# Nanobody design against a clostridial nucleotidyltransferase domain

The target was a nucleotidyltransferase domain-containing protein from Clostridia.

Target sequence: MYGLLKRDLDYIIKSVSKYSEIEEVIIFGSRAMGNFKKASDIDLALKGDLVDRNILRRVNEDLNEVYPIPYFLDIINYQDISNEKLKTHIDDVGKSIWHK

Starting nanobody, numbered sequentially along the chain: EVQLVESGGGLVQPGGSLRLSCTTSTSDFIFFLMGWYRQAPGKQRELVASITGTGKTKYADSMKGRFTISRDNARNTVFLEMNNLTTEDTAVYYCNAARLRSSREVEEYWGQGTQVTVSS

This is the structural model for those sequences.
Amino acid sequence: MYGLLKRDLDYIIKSVSKYSEIEEVIIFGSRAMGNFKKASDIDLALKGDLVDRNILRRVNEDLNEVYPIPYFLDIINYQDISNEKLKTHIDDVGKSIWHK
Amino acid sequence: EVQLVESGGGLVQPGGSLRLSCTTSTSDFIFFLMGWYRQAPGKQRELVASITGTGKTKYADSMKGRFTISRDNARNTVFLEMNNLTTEDTAVYYCNAARLRSSREVEEYWGQGTQVTVSS
């Protein structure tokens, strides 16, 4: 699933479920499109009206520094996206991996 | 690196129809968000319609119901069917192709444009 072990997905869910501000988490990019390489980054978009810079920082710390996930995770706030084509890409190819 | 070749523009009377085509030679066509934009003299370029690799479409409000975007992934081609044309549809129509370069950037290509003129 997205080239990830269930263990890795479980760590992602463990982090994001700690924060009530996060309503949904979308995996996108090459892992969602199926054209990823073995070492590809994990691209995540966080959805939630109350998601802010502090929530992003905490999730980033959990996933890139604390939990033993063997890939870099690139984590963005969906509502901060200003590029409409990036937003459309996420809306089309993104897959929900967690919903509050 | 990606070349877009547009065709199908021309002169048409009000109420008429045209079909625009845009062809690429990339092997990665299915990963591109394809779109049609237009620019009338003195105006900014605006989205007309877009279609994702999986076939999900968007239309500008003023074109909804009159224009249809479609794609043929086997032939690397995107189409715009334009019906019930008015003089307000006169513009240069541009093909656009965009895909993710990274989590924060898109790779984007434009065609040279094809002129659509609606006049009696």

All structures and outcomes described here were computed from models of the binding interface, not measured.

Trial 1. With L100A+R104K+V106D, the binder's engagement with the target was predicted to be severely impaired. In the starting CDR3, L100 had rested against target F28 and H89, R104 had formed a salt bridge with target D74, and V106 had lain against target K85 and L86. The variant could not be placed reliably. Shrinking one hydrophobic side chain and charging another may have been costly, but no swap was isolated. The starting design remained the parent sequence.

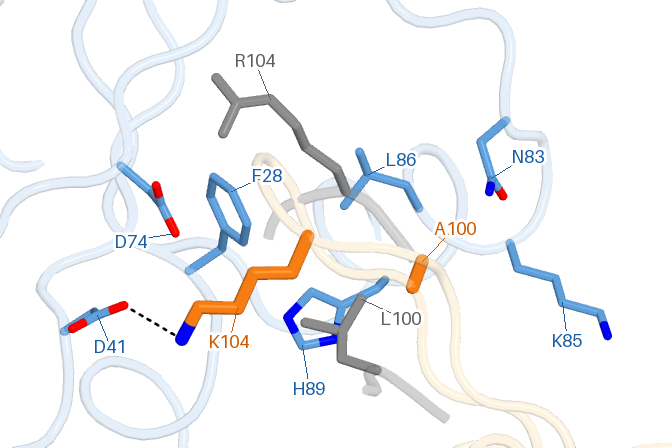
L100A and R104K, with old side chains gray, new ones orange, and target residues including F28, D74 and H89 blue. Each close-up shows one of several predicted models, with close polar atoms joined by dashes; the text goes by what most predictions agree on, which may be fewer bonds.

Trial 2. The predicted affinity of L33T+T52S+T54H, set against the parent sequence, came out far behind. Binder L33 had packed against target K85 and T88, while T52 and T54 in CDR2 had hydrogen-bonded to target D92. No dependable model of the new complex emerged, so lost nonpolar surface and disturbed bonding to the aspartate were only possible explanations.

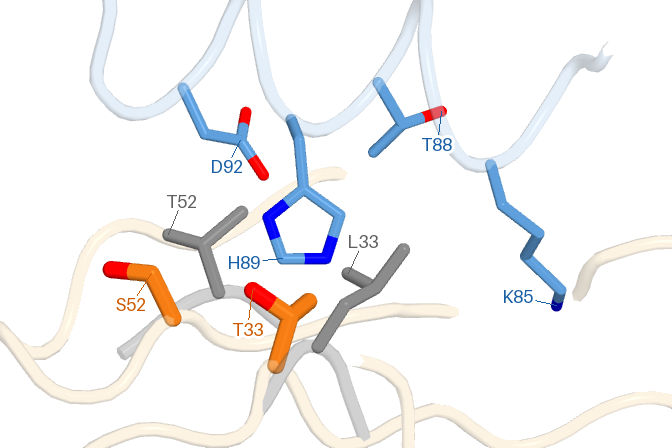
L33T and T52S beside target K85, T88, H89 and D92.

Trial 3. The T54S+V106I variant seemed, in the model, to bind more strongly than the parent sequence, and replaced it. Binder S54 kept the hydrogen bond to target D92, and I106 covered target K85 and L86 as valine had, although binder S103 lost its packing against target F28 and D43. The larger isoleucine may have filled its site better, but the contacts did not reveal which swap helped.

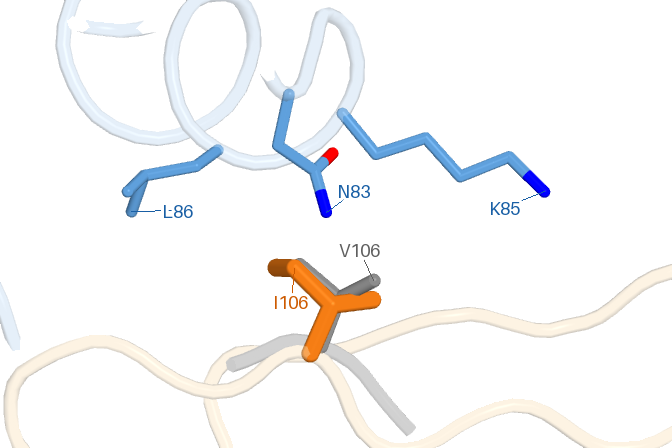
V106I beside target N83, K85 and L86.

Trial 4. The computed binding call for K56R+E108D was no change, and the parent sequence stayed. Like lysine, binder R56 formed a salt bridge with target D92 and a hydrogen bond to the target D91 backbone. The shorter D108 kept the salt bridge to target K85 but no longer packed against it. That lysine also gained contact with binder A98 and lost a hydrogen bond from binder Y37.

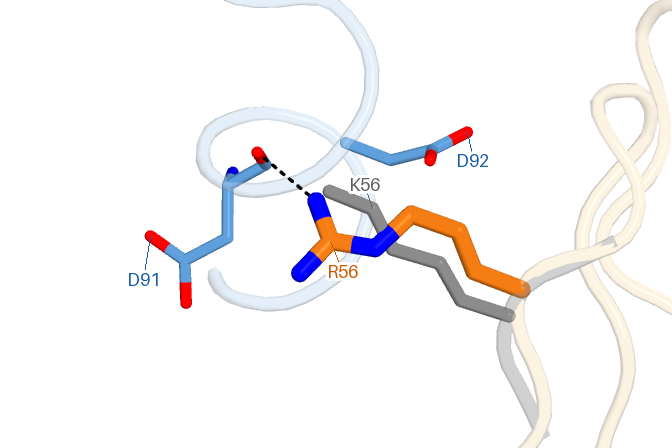
K56R beside target D91 and D92.

Trial 5. With R104F, engagement was expected to be preserved, and the swap was not kept. The arginine had made a salt bridge with target D74 and a hydrogen bond to the target I75 backbone. Phenylalanine could make neither, but extended the packing from target D74 and I76 to F28 and I75 as well. Nonpolar contact apparently compensated for the lost polar bonds.

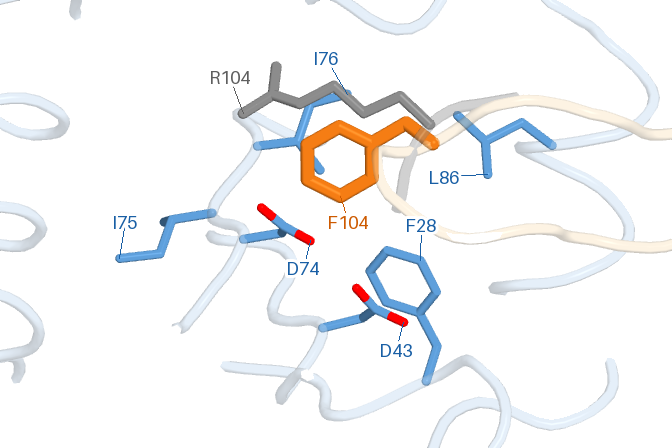
R104F among target F28, D74, I75 and I76.

Trial 6. The modelled affinity of R101G+S103R+R104S came out ahead, and all three swaps were carried forward. Binder S104 gave up arginine's salt bridge but hydrogen-bonded to target D74 through both backbone and side chain, while still touching target I76. R103 only grazed target D74, to which S103 had bonded, and binder position 101 had no lasting contact before or after. In effect, the serine serving the aspartate moved one place along the loop, perhaps to a better geometry.

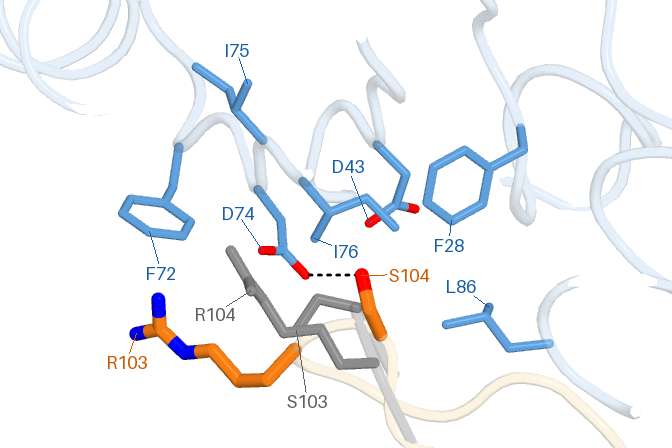
R104S and S103R near target F72, D74 and I76.

Trial 7. The R99G+L100V+S104R variant appeared in the prediction to bind less strongly than the parent sequence. Binder V100 reached target H89 but lost leucine's contact with target F28, and position 99 made no stable contact either way. R104 restored the salt bridge to target D74 and packed broadly, and CDR1 and CDR2 picked up some contacts. The shortened side chain at 100 was a plausible cause, though not an isolated one.

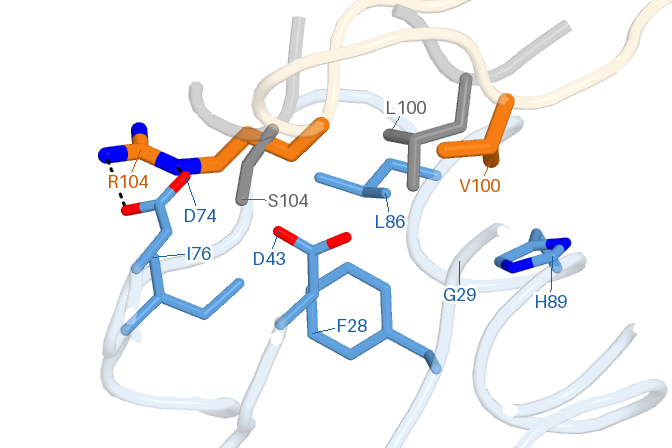
S104R and L100V among target F28, D74, I76 and H89.

Trial 8. For K56R+E108D, now on the newer parent sequence, the predicted call was again no change, and neither swap was kept. Binder position 56 only brushed the target with either side chain. D108 retained the salt bridge to target K85 without glutamate's packing, while binder A98 met that lysine and binder K58 hydrogen-bonded to target T88. Side-chain length at 108 seemed negotiable when the charge was kept.

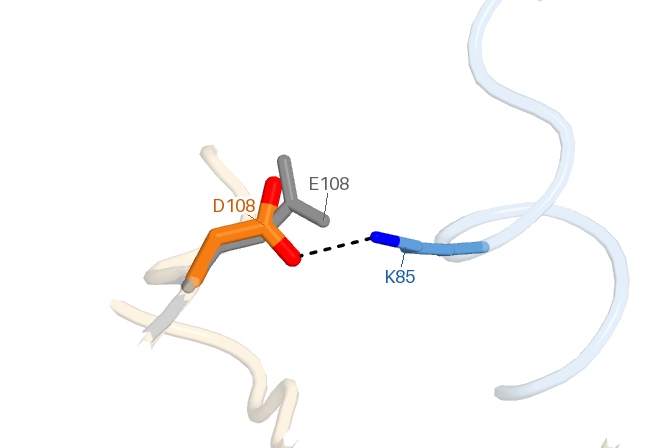
E108D beside target K85.

Trial 9. With K56R alone, modelled engagement was preserved, and the parent sequence stood. Where lysine had scarcely reached target D92, arginine formed a salt bridge with it and a hydrogen bond to the target D91 backbone. These brought no evident benefit, possibly because ordering a flexible charged side chain and stripping its water cost as much as the bonds returned.

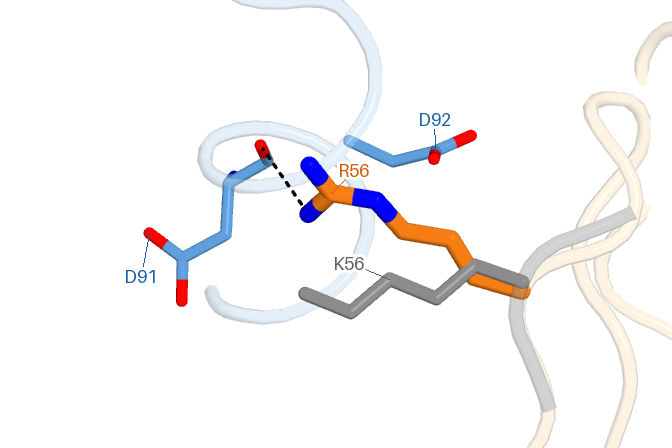
K56R with target D91 and D92.

Trial 10. The computed affinity of N96D+S104D+I106S fell far behind that of the parent sequence. Binder N96 had hydrogen-bonded to target K85, S104 had bonded to target D74, and I106 had covered target K85 and L86. The variant had no trustworthy binding mode. A carboxylate next to target D74 could have been repelled, and serine at 106 would have offered little hydrophobic surface.

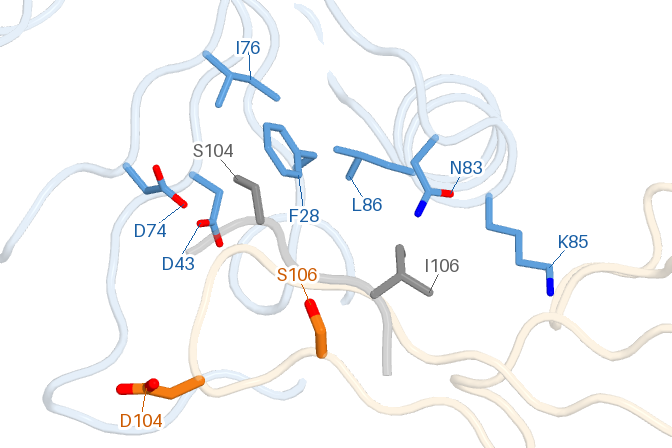
S104D and I106S laid onto the earlier design's pose, near target D74, K85 and L86.

Trial 11. The I30R+K56R+E105R variant was predicted to bind more strongly, and became the parent sequence. Binder R56 again turned a marginal contact into bonds with target D92 and the D91 backbone, but that swap alone had been neutral in trial 9. Binder positions 30 and 105 held no persistent contact before or after, so the contacts did not explain the gain. Added positive charge may have suited a site bearing several aspartates.

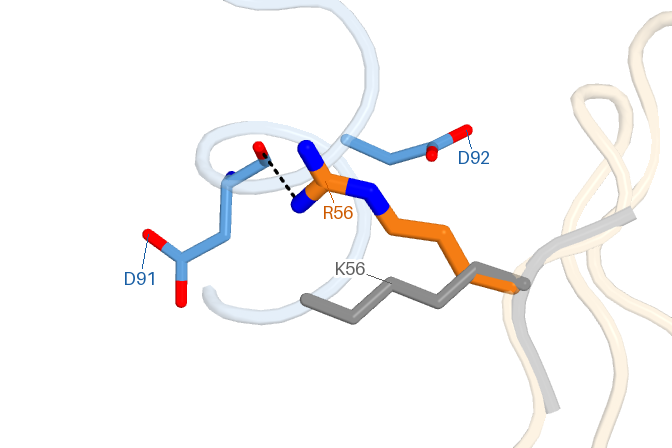
K56R next to target D91 and D92.

Trial 12. The modelled binding call for K58R was no change, so lysine stayed. Binder K58 had no regular partner in this parent sequence, and arginine merely skimmed target E84 and T88, as might be expected at the rim of an interface.

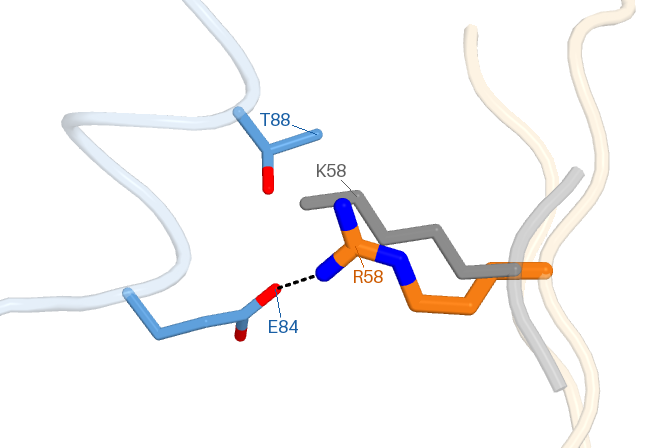
K58R near target E84 and T88.

Trial 13. With L100V+S104G+R105E, engagement was predicted to be impaired. Binder V100 again lost target F28, touching target G29 and H89, and G104 gave up serine's hydrogen bonds to target D74. E105, still without a firm contact, reversed a charge introduced in trial 11. Any of these could have contributed, and a new backbone hydrogen bond between binder S102 and target D41 did not make up the difference.

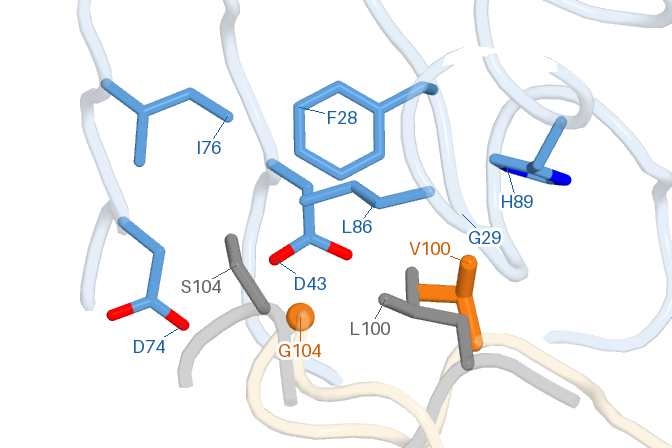
L100V and S104G among target F28, G29, D74 and H89.

Trial 14. The expected affinity of K58N+S104V+I106Q came out far behind, and the complex could not be modelled with confidence. Binder K58 had held no firm contact, which cast suspicion on the other swaps. Valine lacked the hydroxyl that S104 had offered target D74, and glutamine put a polar amide where I106 had lain against target N83, K85 and L86.

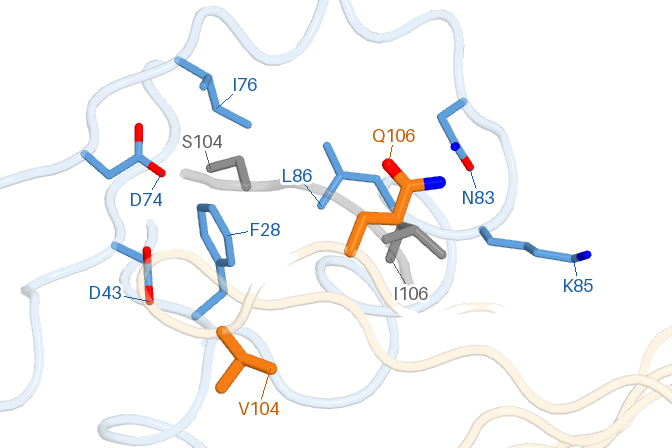
S104V and I106Q laid onto the earlier design's pose, near target D74, N83, K85 and L86.

Trial 15. The T52I+G53L variant seemed, by computation, to bind less strongly than the parent sequence. Binder I52 still packed against target D92 but lacked threonine's hydrogen bond to it. L53 reached target M33, whereas glycine had only grazed target D92. The new hydrophobic contact probably did not repay the lost bond, although bulk at 53 may itself have been unfavorable.

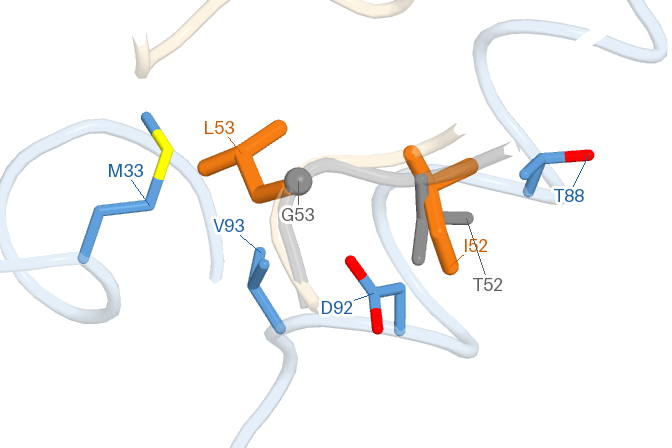
T52I and G53L near target M33, T88, D92 and V93.

Trial 16. The predicted binding call for R103K was no change, and arginine was retained. Binder R103 had leaned on target F72 in this parent sequence, while lysine made only a glancing contact with target D74. The contact with the aromatic ring therefore appeared dispensable.

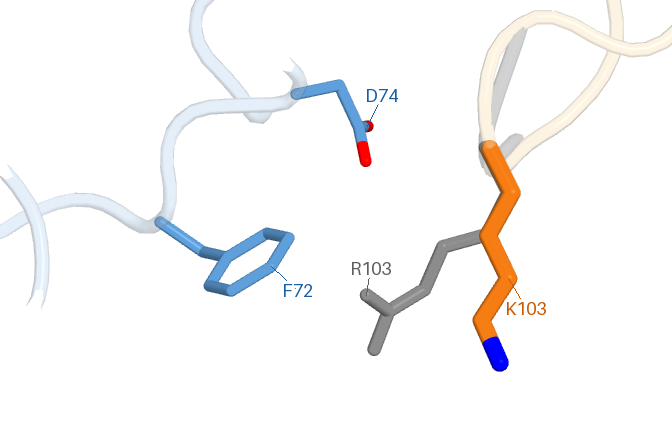
R103K beside target F72 and D74.

Trial 17. With F31Q+L100I+R103K, engagement was expected to be impaired. Binder Q31 kept target M33 but lost N35, and I100 kept target H89 but exchanged F28 for L86. The K103 backbone bonded to target D74, and binder S104 gained contacts with target F28 and D43. Because R103K alone had been neutral, the likelier causes were the missing ring at 31 and the altered branching at 100.

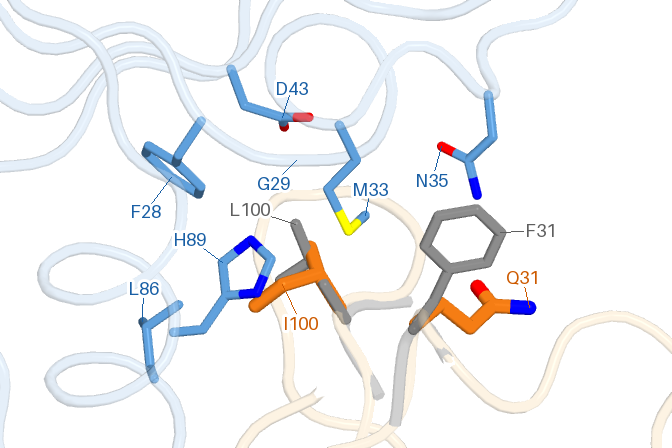
L100I and F31Q among target F28, M33, N35, L86 and H89.

Trial 18. The computed affinity of G53A, set against the parent sequence, came out ahead, and the swap was carried forward. Alanine touched target D92 as lightly as glycine had, but neighboring binder S54 gained a backbone hydrogen bond to that aspartate. The methyl group may have acted indirectly, steadying CDR2 in a shape suited to the carboxylate.

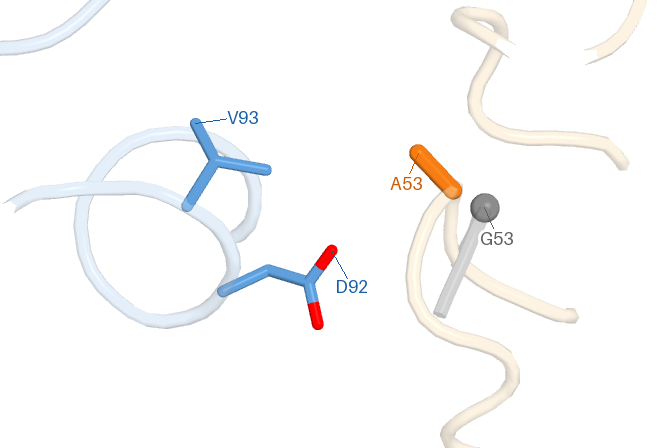
G53A beside target D92 and V93.

Trial 19. The F31Y+T52K+R103K variant appeared in the model to bind less strongly than the parent sequence, and was dropped. Binder Y31 preserved the contacts with target M33 and N35, and K103 kept the backbone bond to target D74, though binder S104 lost target I76. K52 packed against target T88 and D92, but lost threonine's hydrogen bond and formed no salt bridge. As in trial 15, this suggested that a well-placed hydroxyl mattered at 52.

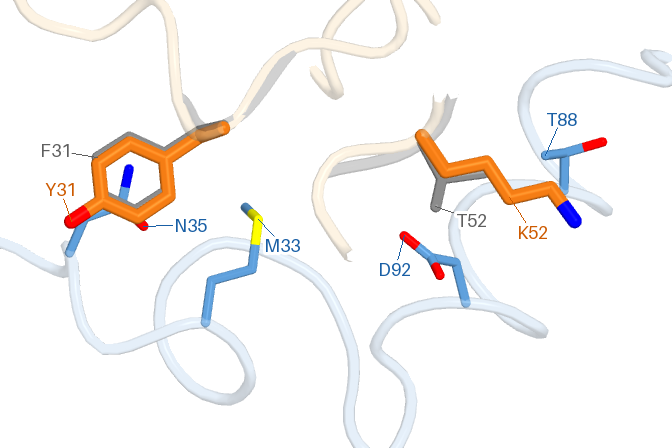
F31Y and T52K near target M33, N35, T88 and D92.

The best design carried I30R+G53A+T54S+K56R+R101G+S103R+R104S+E105R+V106I. It was predicted to bind far better than the starting nanobody, with a confidently modelled interface.

Final sequence: EVQLVESGGGLVQPGGSLRLSCTTSTSDFRFFLMGWYRQAPGKQRELVASITASGRTKYADSMKGRFTISRDNARNTVFLEMNNLTTEDTAVYYCNAARLGSRSRIEEYWGQGTQVTVSS

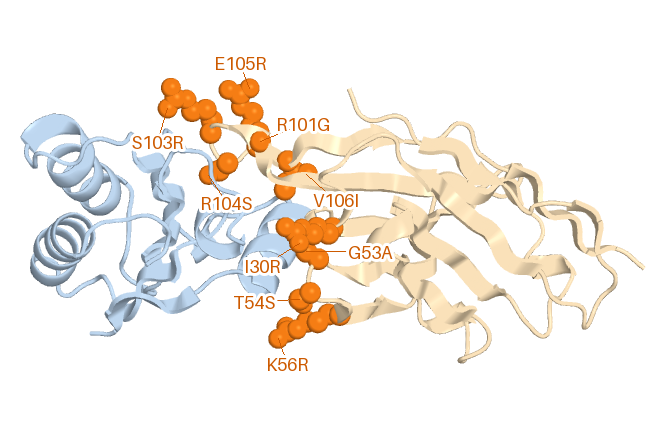
The whole final complex, with the target pale blue, the binder pale orange, and side chains that differ from the start as orange spheres.

The predictions favored a binder with well-fitted hydrophobic side chains: leucine at 100 against target F28 and H89, isoleucine at 106 against target N83, K85 and L86, an aromatic ring at 31 against target M33 and N35, and leucine at 33 against target K85 and T88. Target K85 was further held by hydrogen bonds from binder Y37 and N96 and by an acidic residue at 108. Target D92 was well served by the small hydroxyl side chains of binder T52 and S54, with alanine between them, and target D74 by the CDR3 backbone at 103. Lysine and arginine were interchangeable at binder positions 56, 58 and 103, and extra positive charge outside the direct contacts may have helped.

The predictions disfavored variants that shortened or rebranched binder L100, made 106 polar, replaced T52, or put aspartate, glycine or valine at 104. Each of those swaps came with others, so these cautions remained inferences about the individual positions.